Interviewer: The target is the Aste57867_10414 protein from Aphanomyces stellatus: MPQVLLRKYARFNVWANKTLLEGLAVLPEKEYHGHAGLCFRSIHGTLNHVHIADKFWYARLTQTPLDPAVLTYWQKTADESYAKPGDTSLFWEKYVPERLELAHALVAQADAFAAYVDRAAITDDATVAFLDSRGKEYKRNLSELLLHVVNHGAHHRGQVTAAMYKFGLPPPNIDFFYFNPHK

The starting minibinder is: DDDDDDWSSSSLSSDERLDVIFRATKEAEKQAEKSGSSESAADFRAFLIELYRELQRAFRNGYDSFYGDGDDPNSIAGILARARRRHRRRRR

Predicted structure:
Amino acid sequence: MPQVLLRKYARFNVWANKTLLEGLAVLPEKEYHGHAGLCFRSIHGTLNHVHIADKFWYARLTQTPLDPAVLTYWQKTADESYAKPGDTSLFWEKYVPERLELAHALVAQADAFAAYVDRAAITDDATVAFLDSRGKEYKRNLSELLLHVVNHGAHHRGQVTAAMYKFGLPPPNIDFFYFNPHK
Amino acid sequence: DDDDDDWSSSSLSSDERLDVIFRATKEAEKQAEKSGSSESAADFRAFLIELYRELQRAFRNGYDSFYGDGDDPNSIAGILARARRRHRRRRR
């Protein structure tokens, strides 16, 4: 059943974040905040972007108020205002500037999303409606949006593991195949 | 939280393990700064990898006294010392 797989994938998202963050925790502050050649400049900036996106979608799924600061970052992403080589701007790092606070917030947000997916009535035809950052109305298949949230996280976790490798840290193995919560 | 990570015998939640790893890494950085060391960035990273392995071993063995006395071999200080010794051995 697609519902069962989506619930597992949402729990994978939590596991992958936890596993990545534990392996990442030994990276010194200089490398963690340094320019890693990523669109969001640093590992910290990239993880902030994932957290911003997770908050954006969760607020839309739960029909709860969205932090206005999230829209500022969302607009910059929509404008493709990415970091350039040599960029010293800390813009992408400032949403949650503290490393350990961001790590805990990212996991907590992923947990909240997984709990939402556990409770959601996921049918083939279920939809969700929302406004984008510019006020335009969209209606999307619920299953596809839930898949997108986790897939977006996986996309950026891949960028972070590549940066870990560049800095000389062995990245943890966070492929979905290795997530086995019942064995 | 422990059920999410039930592949280990660790008595700590994922959040608690993350806090321990971060504290140990900050202490390692502090020690490196204090020494004024000529240690290369690559050598320090190799040490941090060994530190991570030592922390994982302690978690798997169910140790939970990481914030304890420096004489405790499974305190952060004890784990740092063990990681330093193993790092030196591997360089030989």
């Amino acid at each position: 059943m697609p519902q069962v797989l989506l619930r597992k994938y949402a729990r994978f998202n939590v596991w992958a974040n936890k596993t990545l963050l534990e392996g990442l925790a030994v990276l010194p502050e200089k490398e963690y905040h340094g320019h890693a050649g990523l669109c969001f400049r640093s590992i910290h900036g990239t993880l902030n972007h994932v957290h911003i996106a997770d908050k954006f979608w969760y607020a839309r799924l739960t029909q709860t108020p969205l932090d206005p600061a999230v829209l500022t970052y969302w607009q910059k992403t929509a404008d493709e205002s990415y970091a350039k080589p040599g960029d010293t701007s800390l813009f992408w790092e400032k949403y949650v500037p503290e490393r350990l606070e961001l790590a805990h917030a990212l996991v907590a947000q992923a947990d909240a999303f997984a709990a939402y997916v556990d409770r959601a009535a996921i049918t083939d035809d279920a939809t969700v409606a929302f406004l984008d950052s510019r006020g335009k109305e969209y209606k999307r298949n619920l299953s596809e949006l839930l898949l997108h949230v986790v897939n977006h996280g996986a996309h950026h976790r891949g960028q972070v593991t590549a940066a870990m490798y560049k800095f000389g840290l062995p990245p943890p193995n966070i492929d979905f195949f290795y997530f086995n919560p019942h064995k | 939280d422990d059920d999410d990570d039930d592949w280990s015998s660790s008595s700590l939640s994922s959040d608690e393990r993350l806090d321990v790893i971060f504290r140990a890494t900050k202490e390692a950085e502090k020690q490196a700064e204090k020494s004024g060391s000529s240690e290369s960035a690559a050598d320090f990273r190799a040490f941090l990898i060994e530190l991570y392995r030592e922390l994982q071993r302690a978690f798997r063995n169910g140790y939970d006294s990481f914030y304890g006395d420096g004489d405790d071999p499974n305190s952060i200080a004890g784990i740092l010392a063990r990681a330093r010794r193993r790092h030196r051995r591997r360089r030989r």

All structures and binding changes here are computed predictions, not lab measurements.

What's the effect of the binder swap S8A?

Designer: Neutral, by prediction. S8 sits in a loop, and neither serine nor alanine keeps a contact with the target. The starting design remains the template, the best design so far, on which each mutant is built.

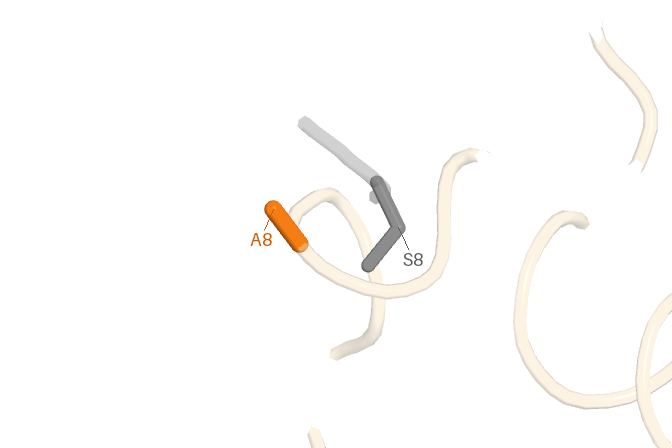
S8A, with the old binder overlaid on the new pose, the old side chain gray and the new orange; target residues, blue in close-ups, are too distant to appear. Here and below, any dashes link polar atoms that lie close in one sampled model; some don't hold up in repeat predictions, and the text doesn't count them.

Interviewer: Is binding lost with F22L?

Designer: Yes, predicted binding declines. F22, on the binder's first helix, rests against the target's R99 and L100. The mutant has no reliable pose, so its contacts are unknown, but leucine may cover that surface less well than a broad aromatic ring. F22 stays.

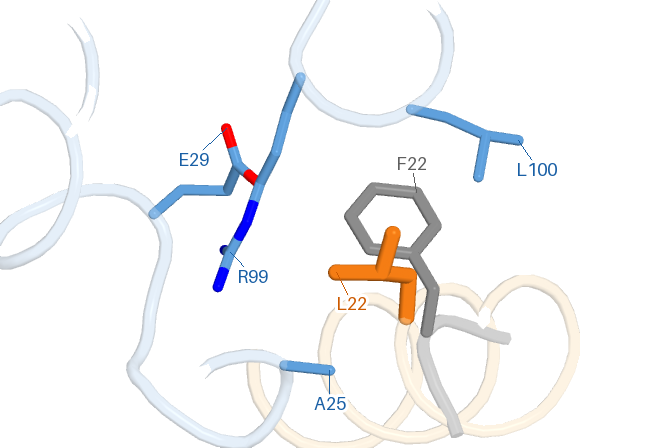
F22L, with target residues A25, E29, R99 and L100.

Interviewer: If we introduce D1E, should we expect the binder to improve?

Designer: No, expect no meaningful change. D1, at the start of the binder's opening loop, lies near another negative charge, the target's D111. Glutamate has no lasting contact there.

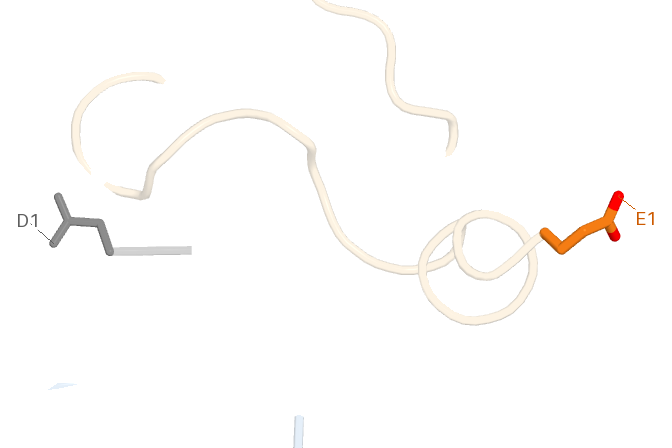
D1E, with the old binder overlaid on the new pose and no target residue nearby.

Interviewer: Would dropping D1G from the panel mean missing a better binder?

Designer: No, it's predicted to bind about the same. Glycine removes the side-chain charge altogether and finds no partner, which suggests that any repulsion from target D111 matters little.

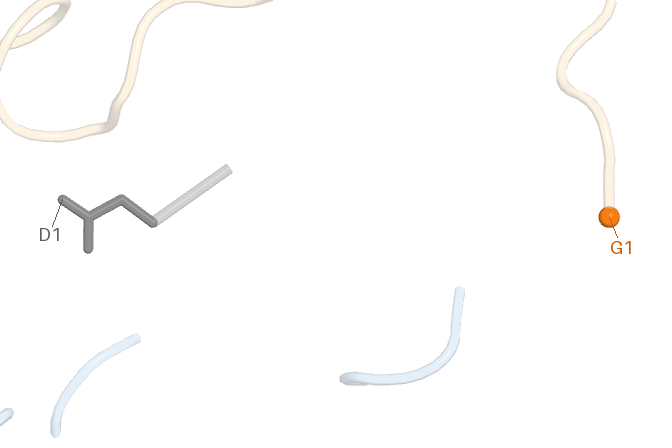
D1G, with the old binder overlaid on the new pose and no target residue in range.

Interviewer: How would you describe the impact of L18R on binding?

Designer: Strongly positive, by prediction. L18, on the first helix, lies against target L21, E22 and H104. Arginine keeps the first two contacts, reaches A103 and forms a hydrogen bond with H104. Its long carbon stem and polar tip plausibly suit this partly hydrophobic, partly polar patch.

The surroundings shift too. Binder S14 gains a hydrogen bond to the backbone of target K18, while binder I21 and K26 meet target V26 and E29, respectively. Binder D15 and D19 let go of H104, and binder Y52 leaves target E22. This mutant becomes the template.

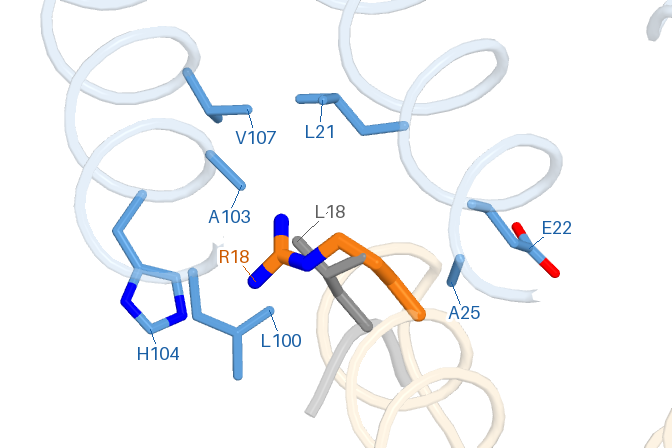
L18R, with target residues including L21, E22, A103 and H104.

Interviewer: What's the effect of S9N?

Designer: Neutral, as modelled. Neither serine nor asparagine at this loop position holds on to the target.

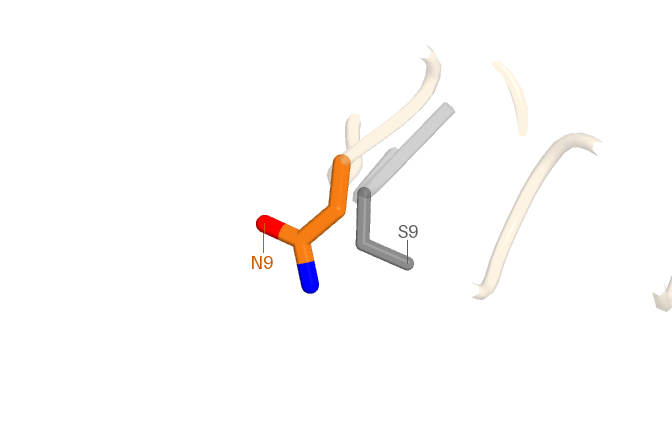
S9N, with no target residue close enough to draw.

Interviewer: Is binding lost with D15S?

Designer: No, it's predicted to be preserved. In this template, D15 on the first helix only grazes target K18 and V107. Serine makes no stable contact, and binder R45 stops leaning on target F167, at no apparent cost.

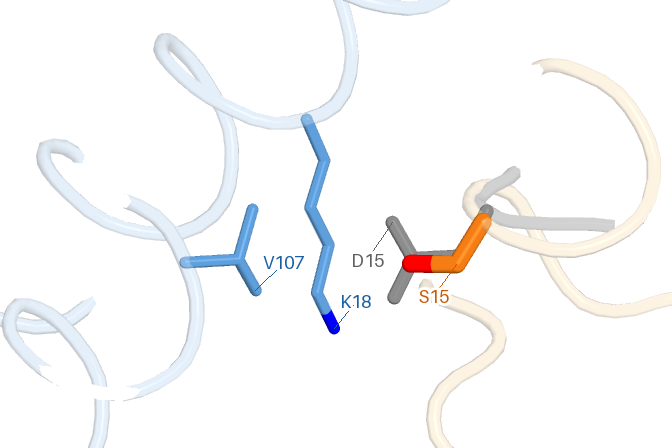
D15S, with target residues K18 and V107.

Interviewer: If we introduce R18I, should we expect an improvement?

Designer: Yes, better binding is expected. Isoleucine keeps the contacts with target L21 and E22 but gives up A103 and the hydrogen bond to H104. Binder D15 again touches H104, and binder D19 regains its hydrogen bond there. Meanwhile, binder S14 loses its bond to the backbone of target K18, and binder K26 and E29 lose their links to target E29.

A compact side chain that branches near the backbone may fit well while leaving H104 to its neighbors. But the original leucine allows those same neighboring contacts, so contacts alone don't explain why isoleucine does best of the three. The template now carries I18.

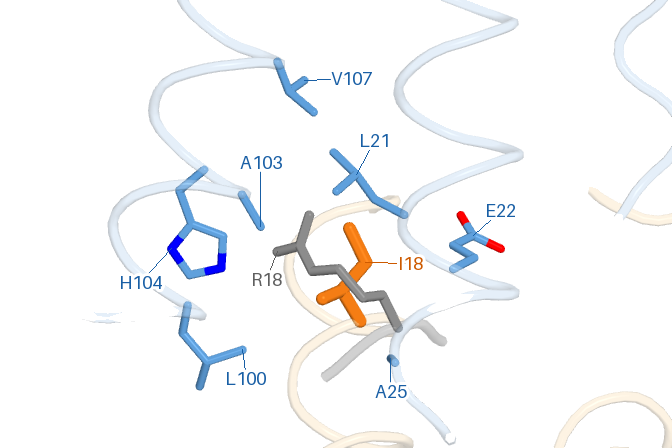
R18I, with target residues including L21, E22, A103 and H104.

Interviewer: Would leaving out D5S mean missing a better binder?

Designer: No, computed binding is about the same. This loop position has no regular partner on the target, with or without its charge.

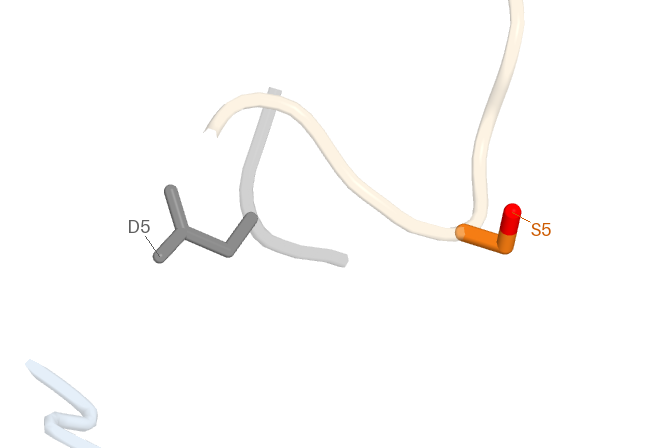
D5S, with the old binder overlaid on the new pose and no target residue nearby.

Interviewer: How would you describe the impact of I79V?

Designer: Negligible, the prediction says. The swap trims one carbon from a side chain on the binder's third helix, and neither version engages the target.

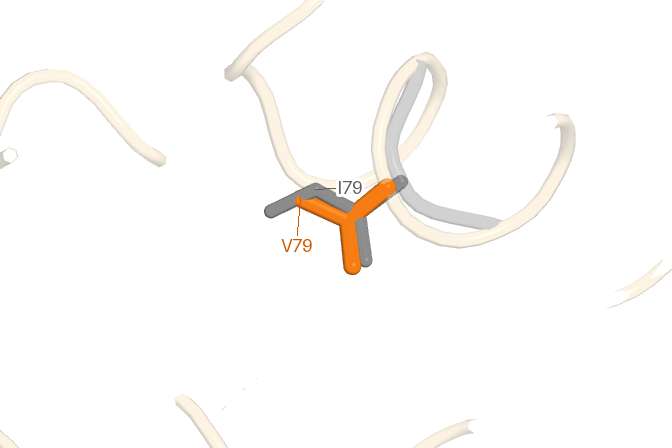
I79V, with no target residue in range.

Interviewer: What does F22A do to binding?

Designer: Negative, as predicted. In this template the binder's F22 ring spans target E29, R99 and L100, whereas alanine reaches only L100. Together with the leucine result, that suggests this position needs a large, flat side chain, and that being hydrophobic is not enough. The template keeps F22.

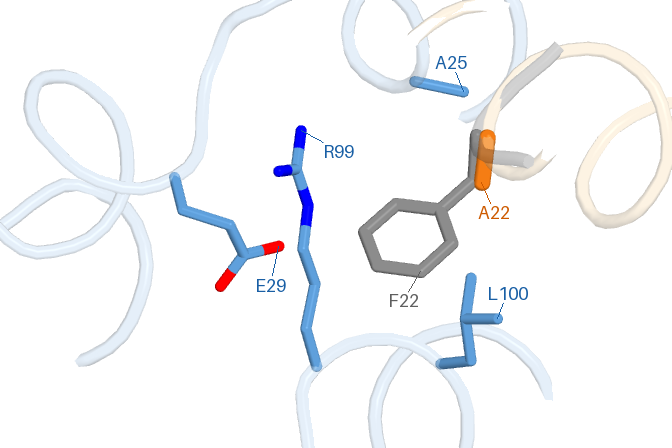
F22A, with target residues A25, E29, R99 and L100.

Interviewer: Is binding lost with R45F?

Designer: No, it's expected to hold. R45, on the binder's second helix, hydrogen-bonds to the backbone of target F167 and touches G168. The phenylalanine ring cannot make that bond and instead settles against target L27, P28, E31 and L169. The new packing may roughly repay the lost bond.

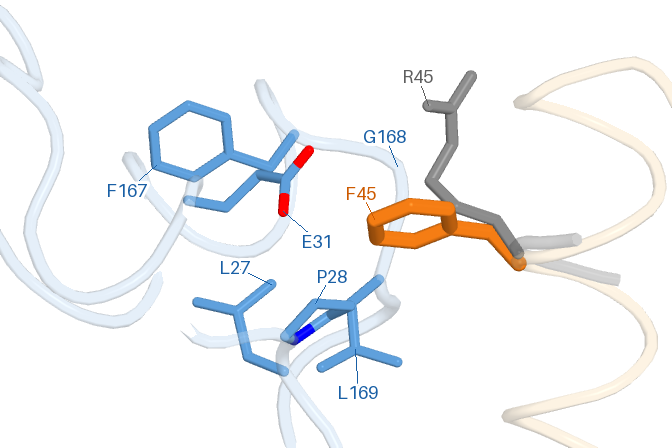
R45F, with target residues L27, P28, E31, F167, G168 and L169.

Interviewer: Should we expect R45Y to improve the binder?

Designer: No, expect much the same binding. Tyrosine also loses the backbone bond, but it touches target L27, P28, E31, F167, G168 and L169, and hydrogen-bonds to E31. Binder I49 loses its contact with target L169. Touching more residues evidently need not mean a better design, and R45 stays.

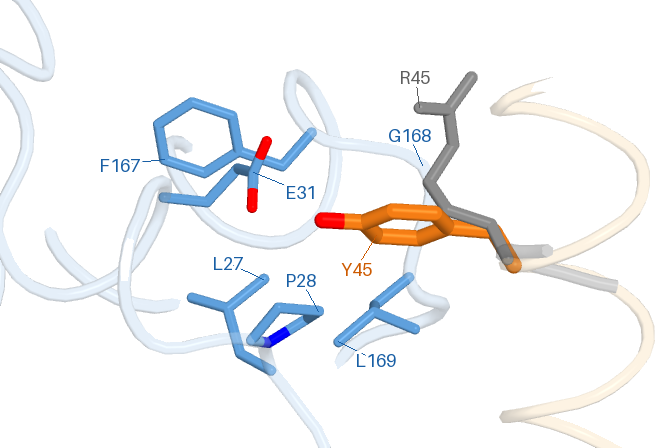
R45Y, with target residues L27, P28, E31, F167, G168 and L169.

Interviewer: If I drop D4M, am I missing a better binder?

Designer: No, it's modelled to bind about equally. Neither aspartate nor methionine at this loop position stays in touch with the target. Binder R45 picks up target L169, without evident benefit.

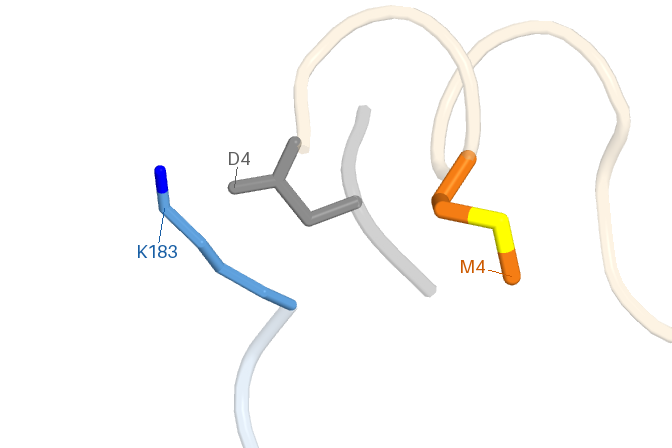
D4M, with target residue K183.

Interviewer: How would you describe the impact of I21F?

Designer: Strongly negative, by prediction. Binder I21, on the first helix, fits against E22, A25 and V26 on a target helix. The mutant gives no trustworthy pose, so I can only infer that the ring is too bulky for a place where the two helices come close. The template is unchanged.

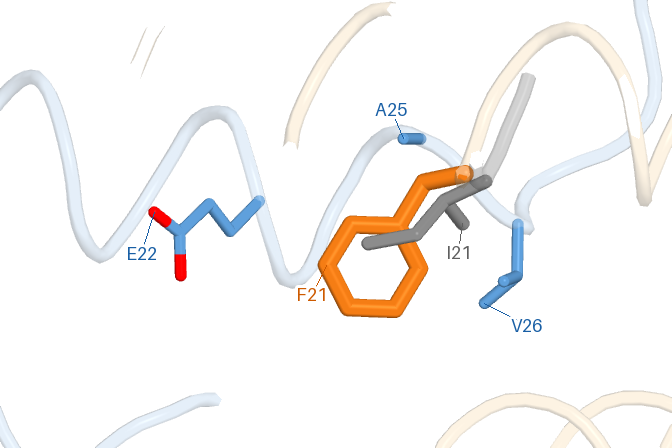
I21F, with target residues E22, A25 and V26.

Interviewer: And the effect of W7K?

Designer: Neutral, as computed. Trading a large aromatic ring for a positive charge is a drastic chemical change, but neither residue in this loop has a lasting target contact.

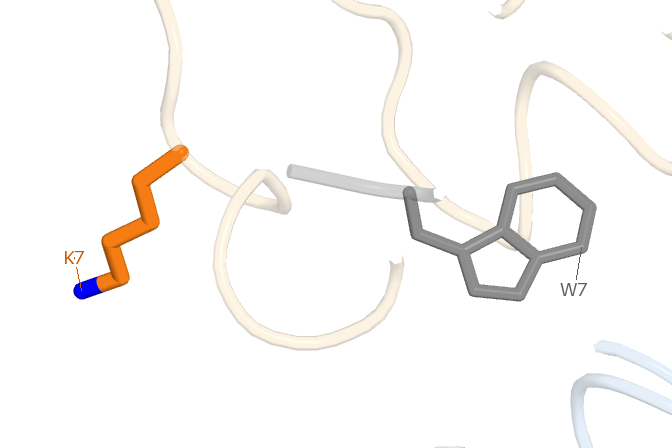
W7K, with the old binder overlaid on the new pose and no target residue nearby.

Interviewer: Is binding lost with D1E on the current template?

Designer: No, it's predicted to be preserved, as on the starting design. Here neither acidic side chain engages the target. Binder R45 comes to rest against target F167, to no clear effect.

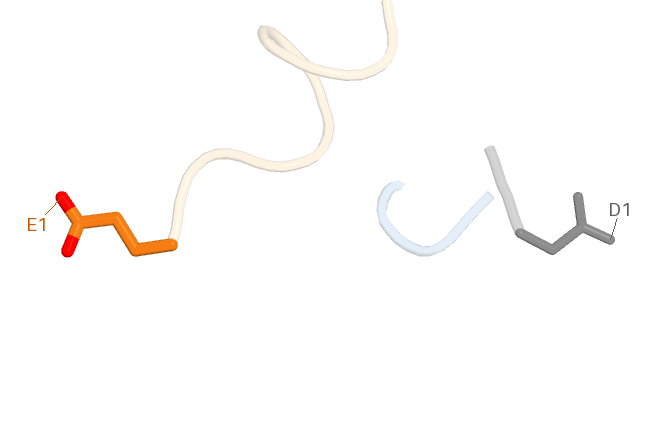
D1E, with the old binder overlaid on the new pose and no target residue in range.

Interviewer: If we introduce I21V, should we expect the binder to improve?

Designer: Yes, improvement is expected. Valine keeps isoleucine's contacts with target A25 and V26 but no longer reaches E22. That glutamate gains a hydrogen bond from binder Y52 and a contact with binder F59, while losing a hydrogen bond from binder S14. The smaller side chain may leave room for the second helix to engage E22, which would also fit the poor result with phenylalanine. This mutant becomes the template.

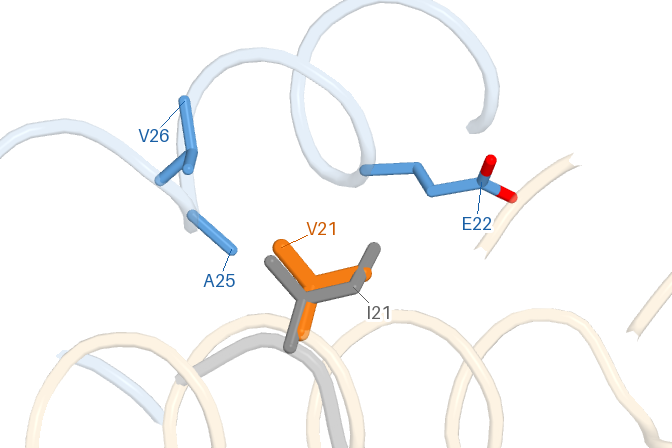
I21V, with target residues E22, A25 and V26.

Interviewer: Which design is best overall?

Designer: The one carrying L18I and I21V relative to the start, with a confidently modelled interface and far better predicted binding: DDDDDDWSSSSLSSDERIDVVFRATKEAEKQAEKSGSSESAADFRAFLIELYRELQRAFRNGYDSFYGDGDDPNSIAGILARARRRHRRRRR

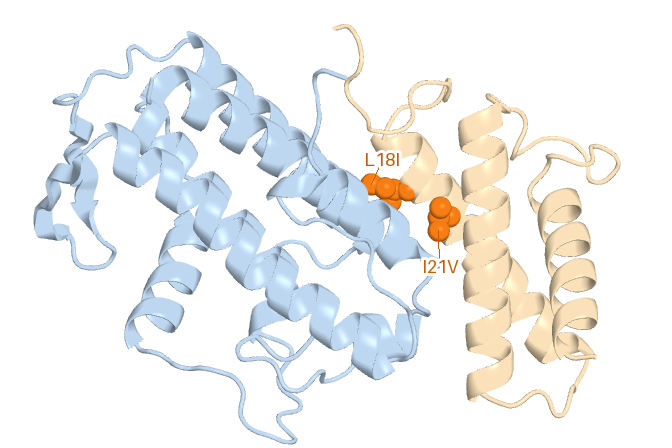
The whole final complex, with the target pale blue, the binder pale orange and the changed side chains, I18 and V21, as orange spheres.

Interviewer: So what does this target want from a binder?

Designer: The predictions favor a first helix with closely sized side chains. At binder position 18, isoleucine against target L21 and E22 does best, followed by arginine, then leucine. Position 21 favors a small, branched valine against target A25 and V26, and position 22 a phenylalanine across target E29, R99 and L100. Around them, binder R17 forms a salt bridge with target E22, and binder D19 bonds to target H104, though no swap tests either.

On the second helix, also untested, binder L48 covers target V26 and P28, binder I49 meets target L169 and P170, and binder Y52 and F59 engage target E22. Position 45 accepts arginine, phenylalanine or tyrosine about equally.

The predictions argue against a bulky ring at binder position 21 or a smaller side chain at 22, and they show no gain from the swaps in the opening loop or third helix.